# Mutations in a minibinder against a LuxR-family regulatory protein

The starting design is an 88-residue minibinder directed at a LuxR-family regulatory protein from Streptosporangium canum. It rests on a mostly helical patch of the target, using its second and sixth helices and the loop leading into each. All structures and changes in binding described here are computed predictions, and none has been checked by experiment.

Target sequence, which may be one domain of the protein: MIRVVIVDDDPMVRTGLRLLTEREHGVAIEVAKGSSNPEIATNLSVSVATVKANITRIFAKLGTGSRVDVANRARDAGLL

Starting design: SNEDAADALDDDEPLTPAELVEVFPEDFEEIAANHPGIAAAPAAGPGSFSKADQIIILEGMLRNARRRGDPPAILRKIRRELRRVRAA

This is the structural model for those sequences.
């Protein structure tokens, strides 16, 4: 008998941040800090185009269009 | 005006067709499969797609985003870029 245990207390699951890749996670943290797209590009050593693409993928995965909502989720998950 | 400060408020920064291909590579593969000219002439760099190809890509991505139920902000970015490309 395989018993499935679902843990819903994990803040990464609650906020949806577990859906993000490692690169997307780093971008989401920068967004939560209030970094601009050029600043994120500099901080993560990627192009601004790559930052824009990652933010858009984050939005699609989280079901949001708001940098403020991304920041709120990161705060709720304890990543700041 | 202050361009550096404005970057912090740009939640709706536009995406080019090349950037959208990077965002949704599986959509691009599907679109290219249905339009052999796009598959046979890969982009040489950012903004290399012809106007006609850009429209095909953007229309396909909008269709797929609607089908997926993507957030309104995603649909807005694609529609804004489609309008811009059509007007160019």
């Amino acid at each position: 008998m395989i018993r499935v245990v679902i843990v819903d207390d994990d803040p990464m699951v609650r906020t949806g941040l577990r859906l993000l890749t490692e690169r997307e996670h780093g971008v989401a943290i920068e967004v939560a800090k209030g970094s601009s797209n050029p600043e994120i590009a500099t901080n993560l050593s990627v192009s601004v185009a790559t930052v824009k693409a990652n933010i858009t993928r984050i939005f699609a995965k989280l079901g949001t269009g708001s940098r403020v909502d991304v920041a709120n989720r990161a705060r709720d998950a304890g990543l700041l | 005006s202050n361009e550096d400060a404005a970057d912090a408020l740009d939640d709706d920064e536009p995406l080019t067709p090349a950037e959208l291909v990077e965002v949704f590579p599986e959509d691009f593969e599907e679109i290219a499969a249905n339009h052999p000219g796009i598959a046979a002439a890969p982009a040489a760099g950012p903004g290399s797609f012809s106007k006609a190809d850009q429209i095909i890509i953007l229309e396909g991505m909008l269709r797929n985003a609607r089908r997926r139920g993507d957030p309104p902000a995603i649909l807005r970015k694609i529609r804004r870029e489609l309008r811009r490309v059509r007007a160019a």

In the binder's early loop, Asp11 hydrogen-bonds to the backbone of target Arg67, and Glu13 to target Asn37. Binder Glu13, Pro14, Leu15 and Glu19 gather around target Lys52, with Glu19 forming a salt bridge. Binder Glu22 and Val23 lie against target Ala53 and Arg57, while binder Pro71, Ala73 and Ile74 cover target Thr56, Ala60 and the loop from Gly63 to Gly65. Mutations are always in the binder, and target residues are labelled as such.

1. The first variant has tryptophan in place of both Glu13 and Glu22, and leucine in place of Pro71. Predicted binding is weaker than for the starting design. The original residues meet target Asn37, Lys52, Ala53, Arg57 and the patch around Gly63. The larger replacements may fit poorly there, but the variant cannot be placed reliably, so its contacts are unknown.

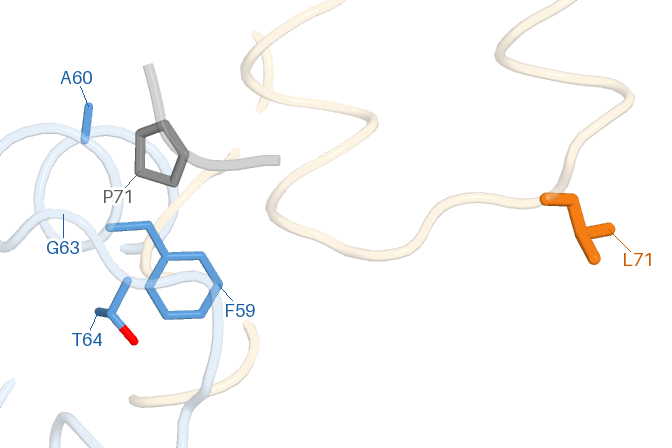
Leucine (orange) in place of Pro71 (gray), overlaid on the earlier pose, with target Phe59, Ala60, Gly63 and Thr64 (blue). Dashes in these pictures mark polar contacts in a single prediction; the text follows the consensus of the predictions, so the two can differ.

2. With threonine in place of Asp7, glutamine in place of Val23 and threonine in place of Ala73, computed binding goes down. Val23 nestles among target Ala53, Thr56 and Arg57, and Ala73 lies against target Gly65. No dependable pose emerges, though longer or more polar side chains plausibly suit these close contacts less well.

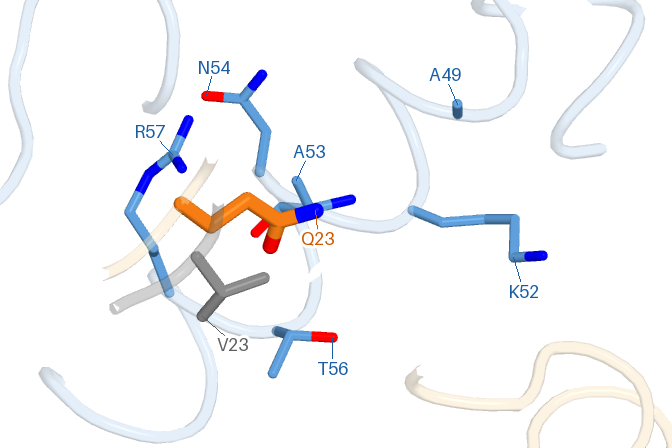
Glutamine in place of Val23, overlaid on the earlier pose near target Ala53, Thr56 and Arg57.

3. Aspartate in place of Glu13, methionine in place of Glu22 and lysine in place of Ala44 make the design less likely to bind, by the model. Aspartate keeps the charge of Glu13 but may be too short to reach target Asn37. The variant's placement is too uncertain to confirm this, and the starting design is retained.

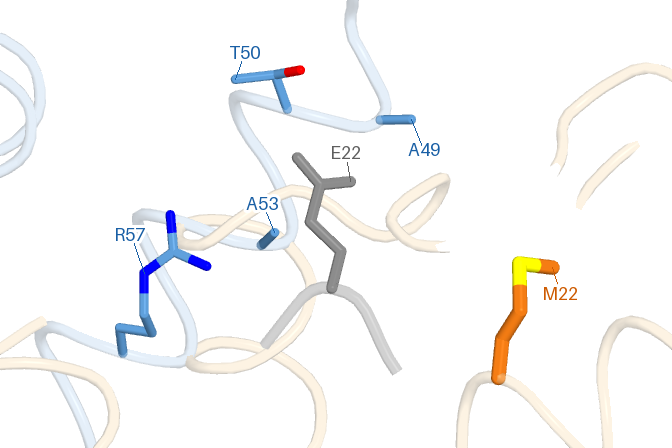
Methionine in place of Glu22, overlaid on the earlier pose near target Ala49, Thr50, Ala53 and Arg57.

4. This variant has threonine in place of Pro17, leucine in place of Asp70 and glutamate in place of Arg79. Predicted binding is greatly improved. Asp70 has no lasting contact, whereas Leu70 reaches from its loop to rest on target Ala60, whose methyl group suits a nonpolar partner. Positions 17 and 79 stay clear of the target. Leu70 is thus the most visible explanation, although its effect is not isolated. All three mutations carry forward in the best design so far.

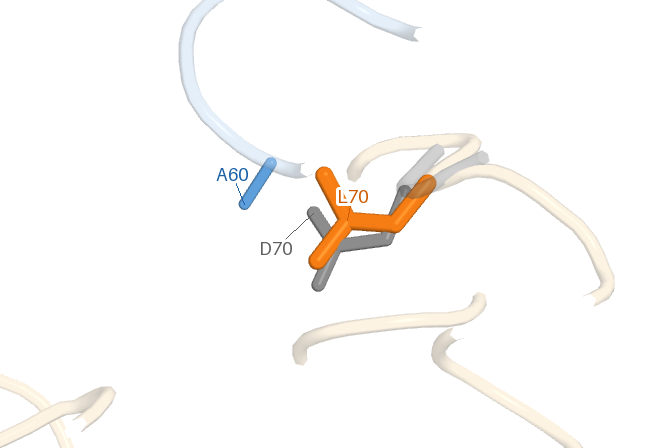
Leucine in place of Asp70, with target Ala60.

5. With alanine in place of Asp10, aspartate in place of Glu19 and lysine in place of Arg66, computed binding drops sharply. In the best design so far, loop residue Asp10 forms a salt bridge with target Arg67 and hydrogen-bonds to its backbone. Alanine can do neither and only grazes it. Asp19 keeps the salt bridge to target Lys52 but loses the contact with target Ala49. Either loss could contribute, while position 66 lies outside the interface.

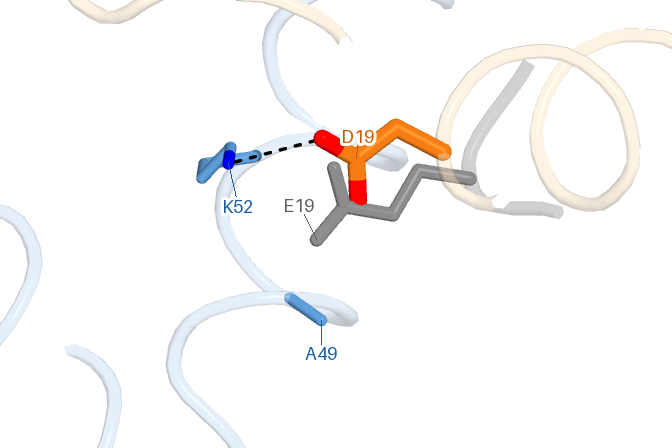
Aspartate in place of Glu19, with target Ala49 and Lys52.

6. Leucine in place of Asp10, alanine in place of Glu22 and leucine in place of Pro25 give much weaker predicted binding. The model settles on no clear arrangement. Leucine cannot supply the charge that pairs with target Arg67, and alanine offers less surface to target Ala53, so both mutations are suspects.

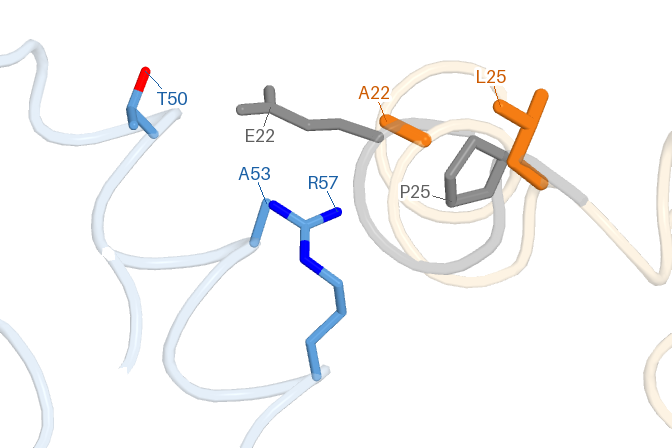
Alanine in place of Glu22 and leucine in place of Pro25, with target Thr50, Ala53 and Arg57.

7. The variant carries alanine in place of Asp7, leucine in place of Glu13 and glutamine in place of Glu22. Predicted binding is reduced. Leu13 still leans on target Lys52 but loses the hydrogen bond to target Asn37. Gln22 exchanges contact with target Ala53 for a backbone hydrogen bond with target Arg57, and position 7 remains unengaged. Removing three negative charges from a binder facing a basic patch may also matter.

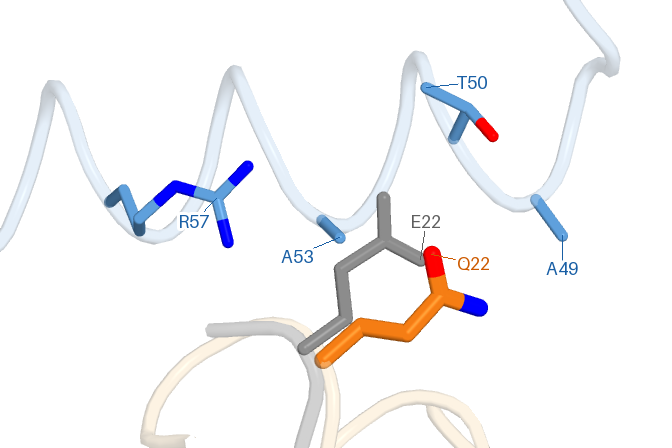
Glutamine in place of Glu22, with target Ala49, Thr50, Ala53 and Arg57.

8. With leucine in place of Asp10, tyrosine in place of Val23 and serine in place of Pro71, the design is far less likely to bind, by the model. Its position on the target is unresolved. The acidic partner of target Arg67 is gone, tyrosine may overfill the space beside target Ala53, and serine may loosen the loop that meets target Gly63 and Thr64.

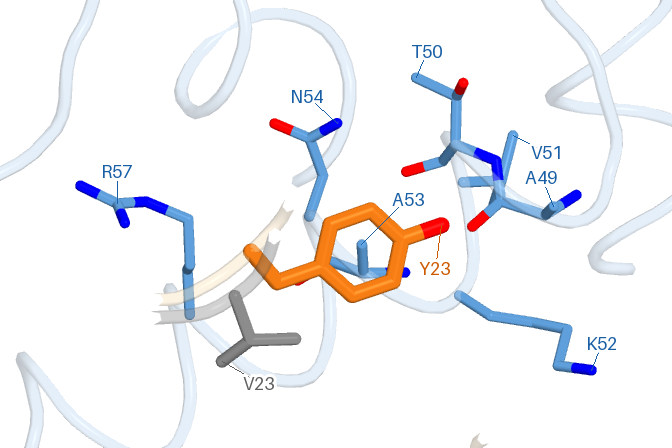
Tyrosine in place of Val23, overlaid on the earlier pose near target Lys52, Ala53 and Arg57.

9. This variant has asparagine in place of Asp11, methionine in place of Glu22 and arginine in place of Glu29. Computed binding goes down. Asp11 only brushes target Gly65 and Ser66, whereas Asn11 hydrogen-bonds to the backbone of target Arg67. Met22 extends the contact with target Ala53 to Ala49 and Thr50, and position 29 stays off the interface. These apparent gains do not explain the result.

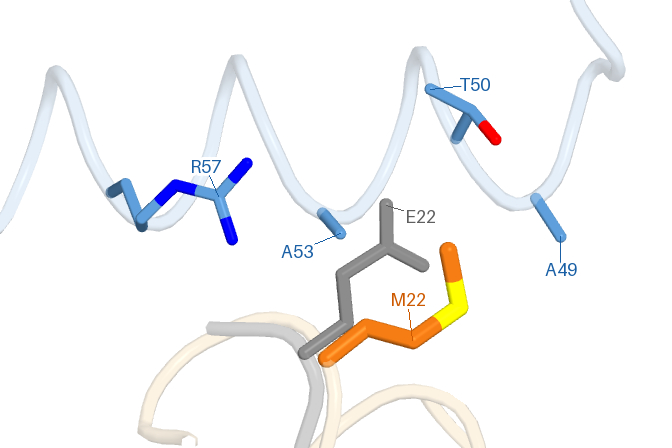
Methionine in place of Glu22, with target Ala49, Thr50, Ala53 and Arg57.

10. Isoleucine in place of both Asp10 and Glu22, with leucine in place of Glu19, leaves predicted binding greatly reduced. No trustworthy complex is obtained. Nonpolar side chains cannot keep the salt bridges to target Arg67 and Lys52, which probably outweighs any added hydrophobic contact.

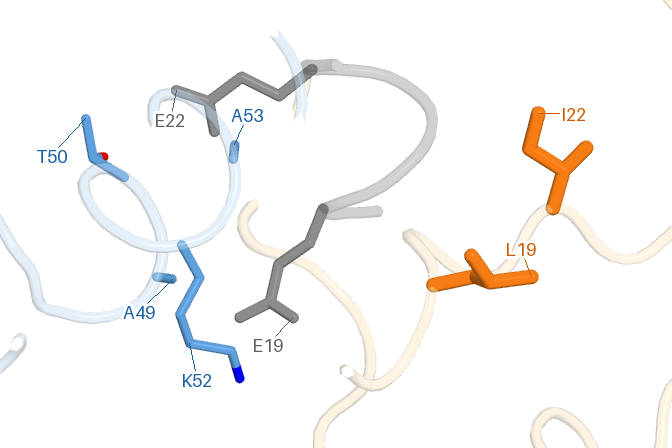
Isoleucine in place of Glu22 and leucine in place of Glu19, overlaid on the earlier pose near target Ala49, Thr50, Lys52 and Ala53.

11. With glutamate in place of Asp10, tryptophan in place of Glu13 and serine in place of Leu15, predicted binding is far weaker. All three lie in the early loop, and their new contacts are uncertain. Keeping an acid at position 10 is not enough here, perhaps because serine cannot cover target Lys52 and Thr56 as leucine does, or because tryptophan fits badly beside target Asn37.

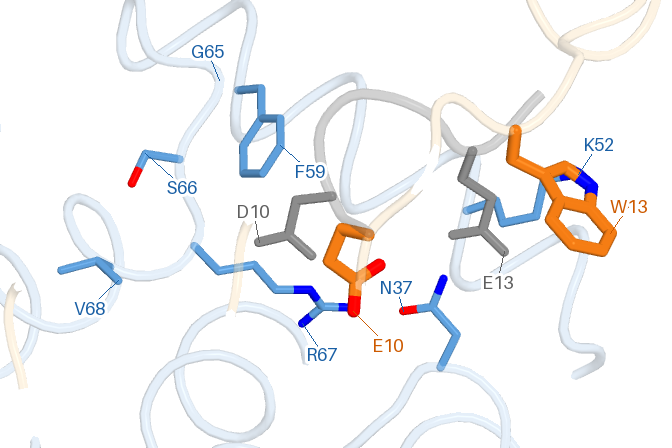
Tryptophan in place of Glu13 and glutamate in place of Asp10, with target Asn37, Lys52, Phe59 and Arg67.

12. The variant has tyrosine in place of Glu13, aspartate in place of Leu15 and histidine in place of Pro71. Computed binding falls steeply. The mutations alter both the loop beside target Lys52 and the loop against target Gly63 and Thor64. Putting a charge where leucine packs may be costly, but without a reliable pose the causes remain open.

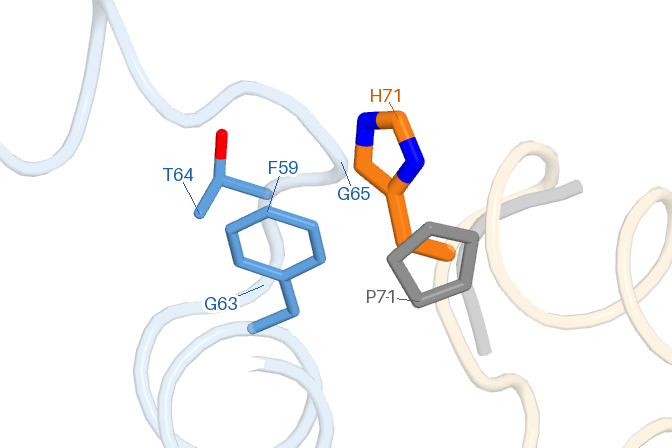
Histidine in place of Pro71, with target Phe59, Gly63, Thr64 and Gly65.

13. Glutamate in place of Asp7, glutamine in place of Glu22 and tyrosine in place of Lys77 make binding much less likely, by the model. Asp7 has no stable partner, Glu22 rests on target Ala53, and Lys77 just reaches target Thr56. The variant's placement is doubtful, and these modest contacts do not account for so large a loss.

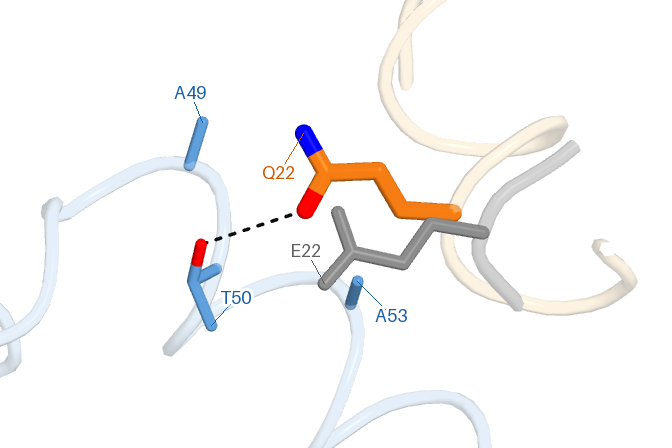
Glutamine in place of Glu22, with target Ala49, Thr50 and Ala53.

14. With methionine in place of Glu22, arginine in place of Glu29 and histidine in place of Pro42, predicted binding is much stronger. Glu22 meets only target Ala53, while Met22 spreads across target Ala49, Thr50 and Ala53, whose methyl groups suit a flexible nonpolar chain. Positions 29 and 42 do not engage the target. Elsewhere, binder Asp11 gains contact with target Phe59 and a backbone-to-backbone hydrogen bond with target Gly65. Binder Ala73 also settles against that glycine, and Glu13 loses its hydrogen bond to target Asn37. Variant 9 shares Met22 and Arg29 yet fares worse, which suggests that keeping Asp11, adding His42 or both matter. All three mutations carry forward in the new best design so far.

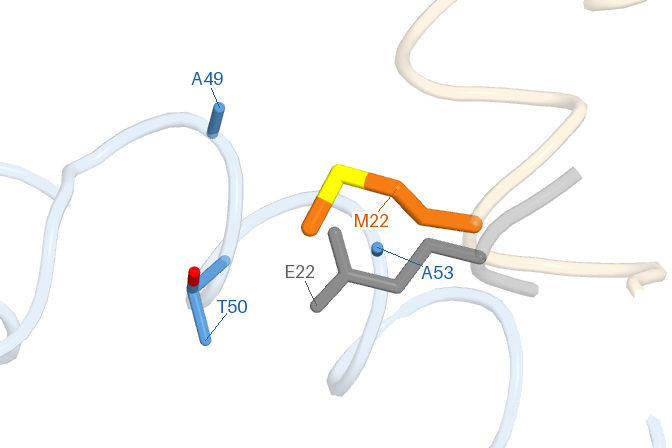
Methionine in place of Glu22, with target Ala49, Thr50 and Ala53.

15. This variant has histidine in place of Val23, glutamine in place of Pro71 and asparagine in place of Ala73. Computed binding goes down by a wide margin. The original compact residues fit against target Ala53, Thr56, Arg57 and the loop from Gly63 to Gly65. Larger polar groups may prevent that close approach, although the model gives no firm placement.

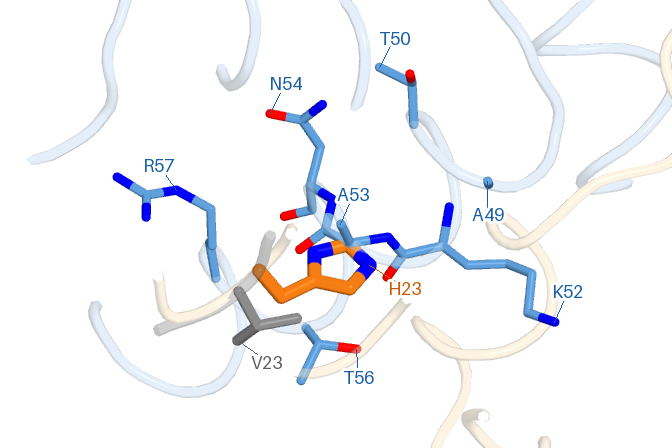
Histidine in place of Val23, overlaid on the earlier pose near target Ala53, Thr56 and Arg57.

16. Threonine in place of both Asp10 and Glu13, with tyrosine in place of Glu19, gives far weaker predicted binding. Asp10 now only skims target Gly65 and Ser66, but Glu13 and Glu19 both form salt bridges with target Lys52. The new contacts cannot be assigned, but losing these acids is a likely cause.

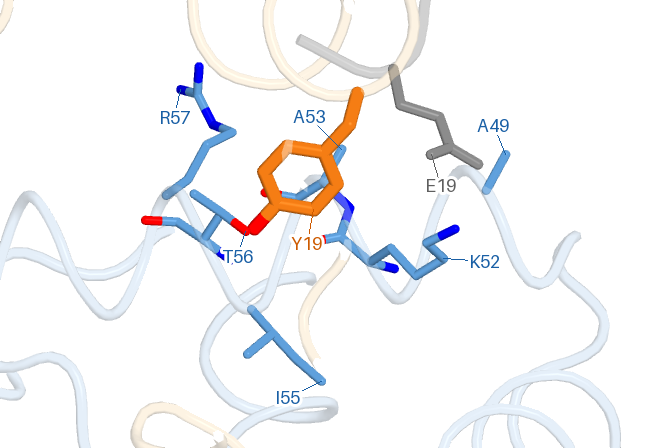
Tyrosine in place of Glu19, overlaid on the earlier pose near target Ala49, Lys52, Ala53 and Thr56.

17. With threonine in place of Asp11, isoleucine in place of Leu70 and arginine in place of Lys77, predicted binding is sharply reduced. In the best design so far, Leu70 and Lys77 make only glancing contact with target Ala60 and Thr56, respectively, while Asp11 engages target Phe59 and Gly65. Threonine and isoleucine branch close to the backbone and might distort their loops, a tentative reading because the pose is uncertain.

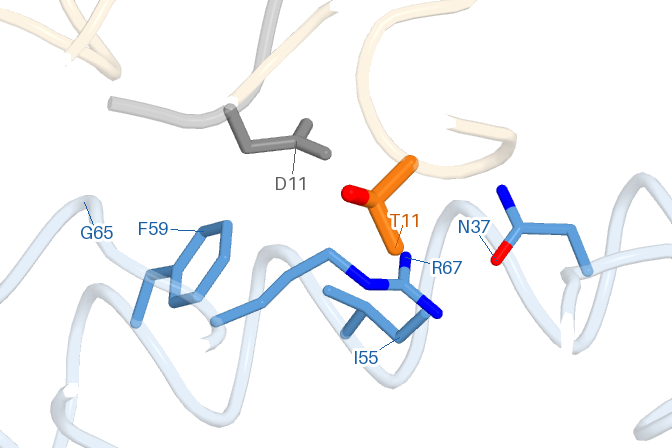
Threonine in place of Asp11, overlaid on the earlier pose near target Phe59, Gly65 and Arg67.

The best design overall is variant 14, which combines Thr17, Leu70 and Glu79 with Met22, Arg29 and His42. Its predicted binding is much stronger than that of the starting design, and its interface is modelled with confidence.

Final design: SNEDAADALDDDEPLTTAELVMVFPEDFREIAANHPGIAAAHAAGPGSFSKADQIIILEGMLRNARRRGLPPAILRKIERELRRVRAA

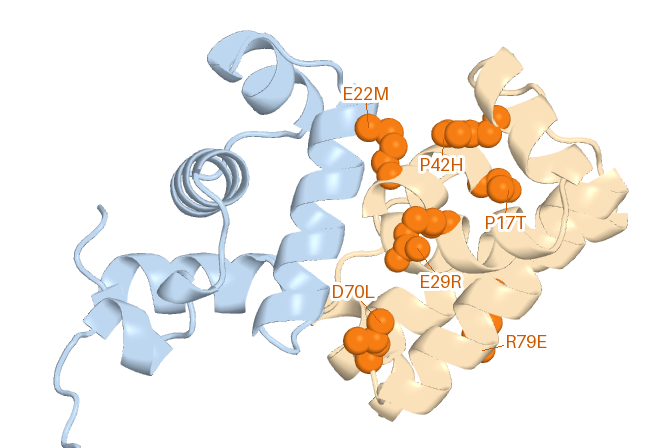
The final complex, with the target in pale blue, the binder in pale orange and side chains that differ from the start as orange spheres.

The predictions favor a binder that surrounds target Lys52 with glutamates at positions 13 and 19, the backbone of Pro14 and a nonpolar Leu15. Along the same target helix, they favor a flexible hydrophobic Met22 over target Ala49, Thr50 and Ala53, a compact Val23 against target Ala53, Thr56 and Arg57, and Ile74 on target Thr56, Phe59 and Ala60, with Leu70 at the edge. The target loop from Gly63 to Gly65 is met by the binder's small Pro71 and Ala73 and by the backbone of its Asp11.

The predictions disfavor variants that replace Asp10, Asp11, Glu13 or Glu19, make position 15 polar, or put bulky or polar side chains at positions 23, 71 and 73. Because every variant carries three mutations, these preferences are inferred from combinations. Together they point to keeping the acids that face the target's basic residues and adding nonpolar contact where the target presents small, methyl-bearing side chains.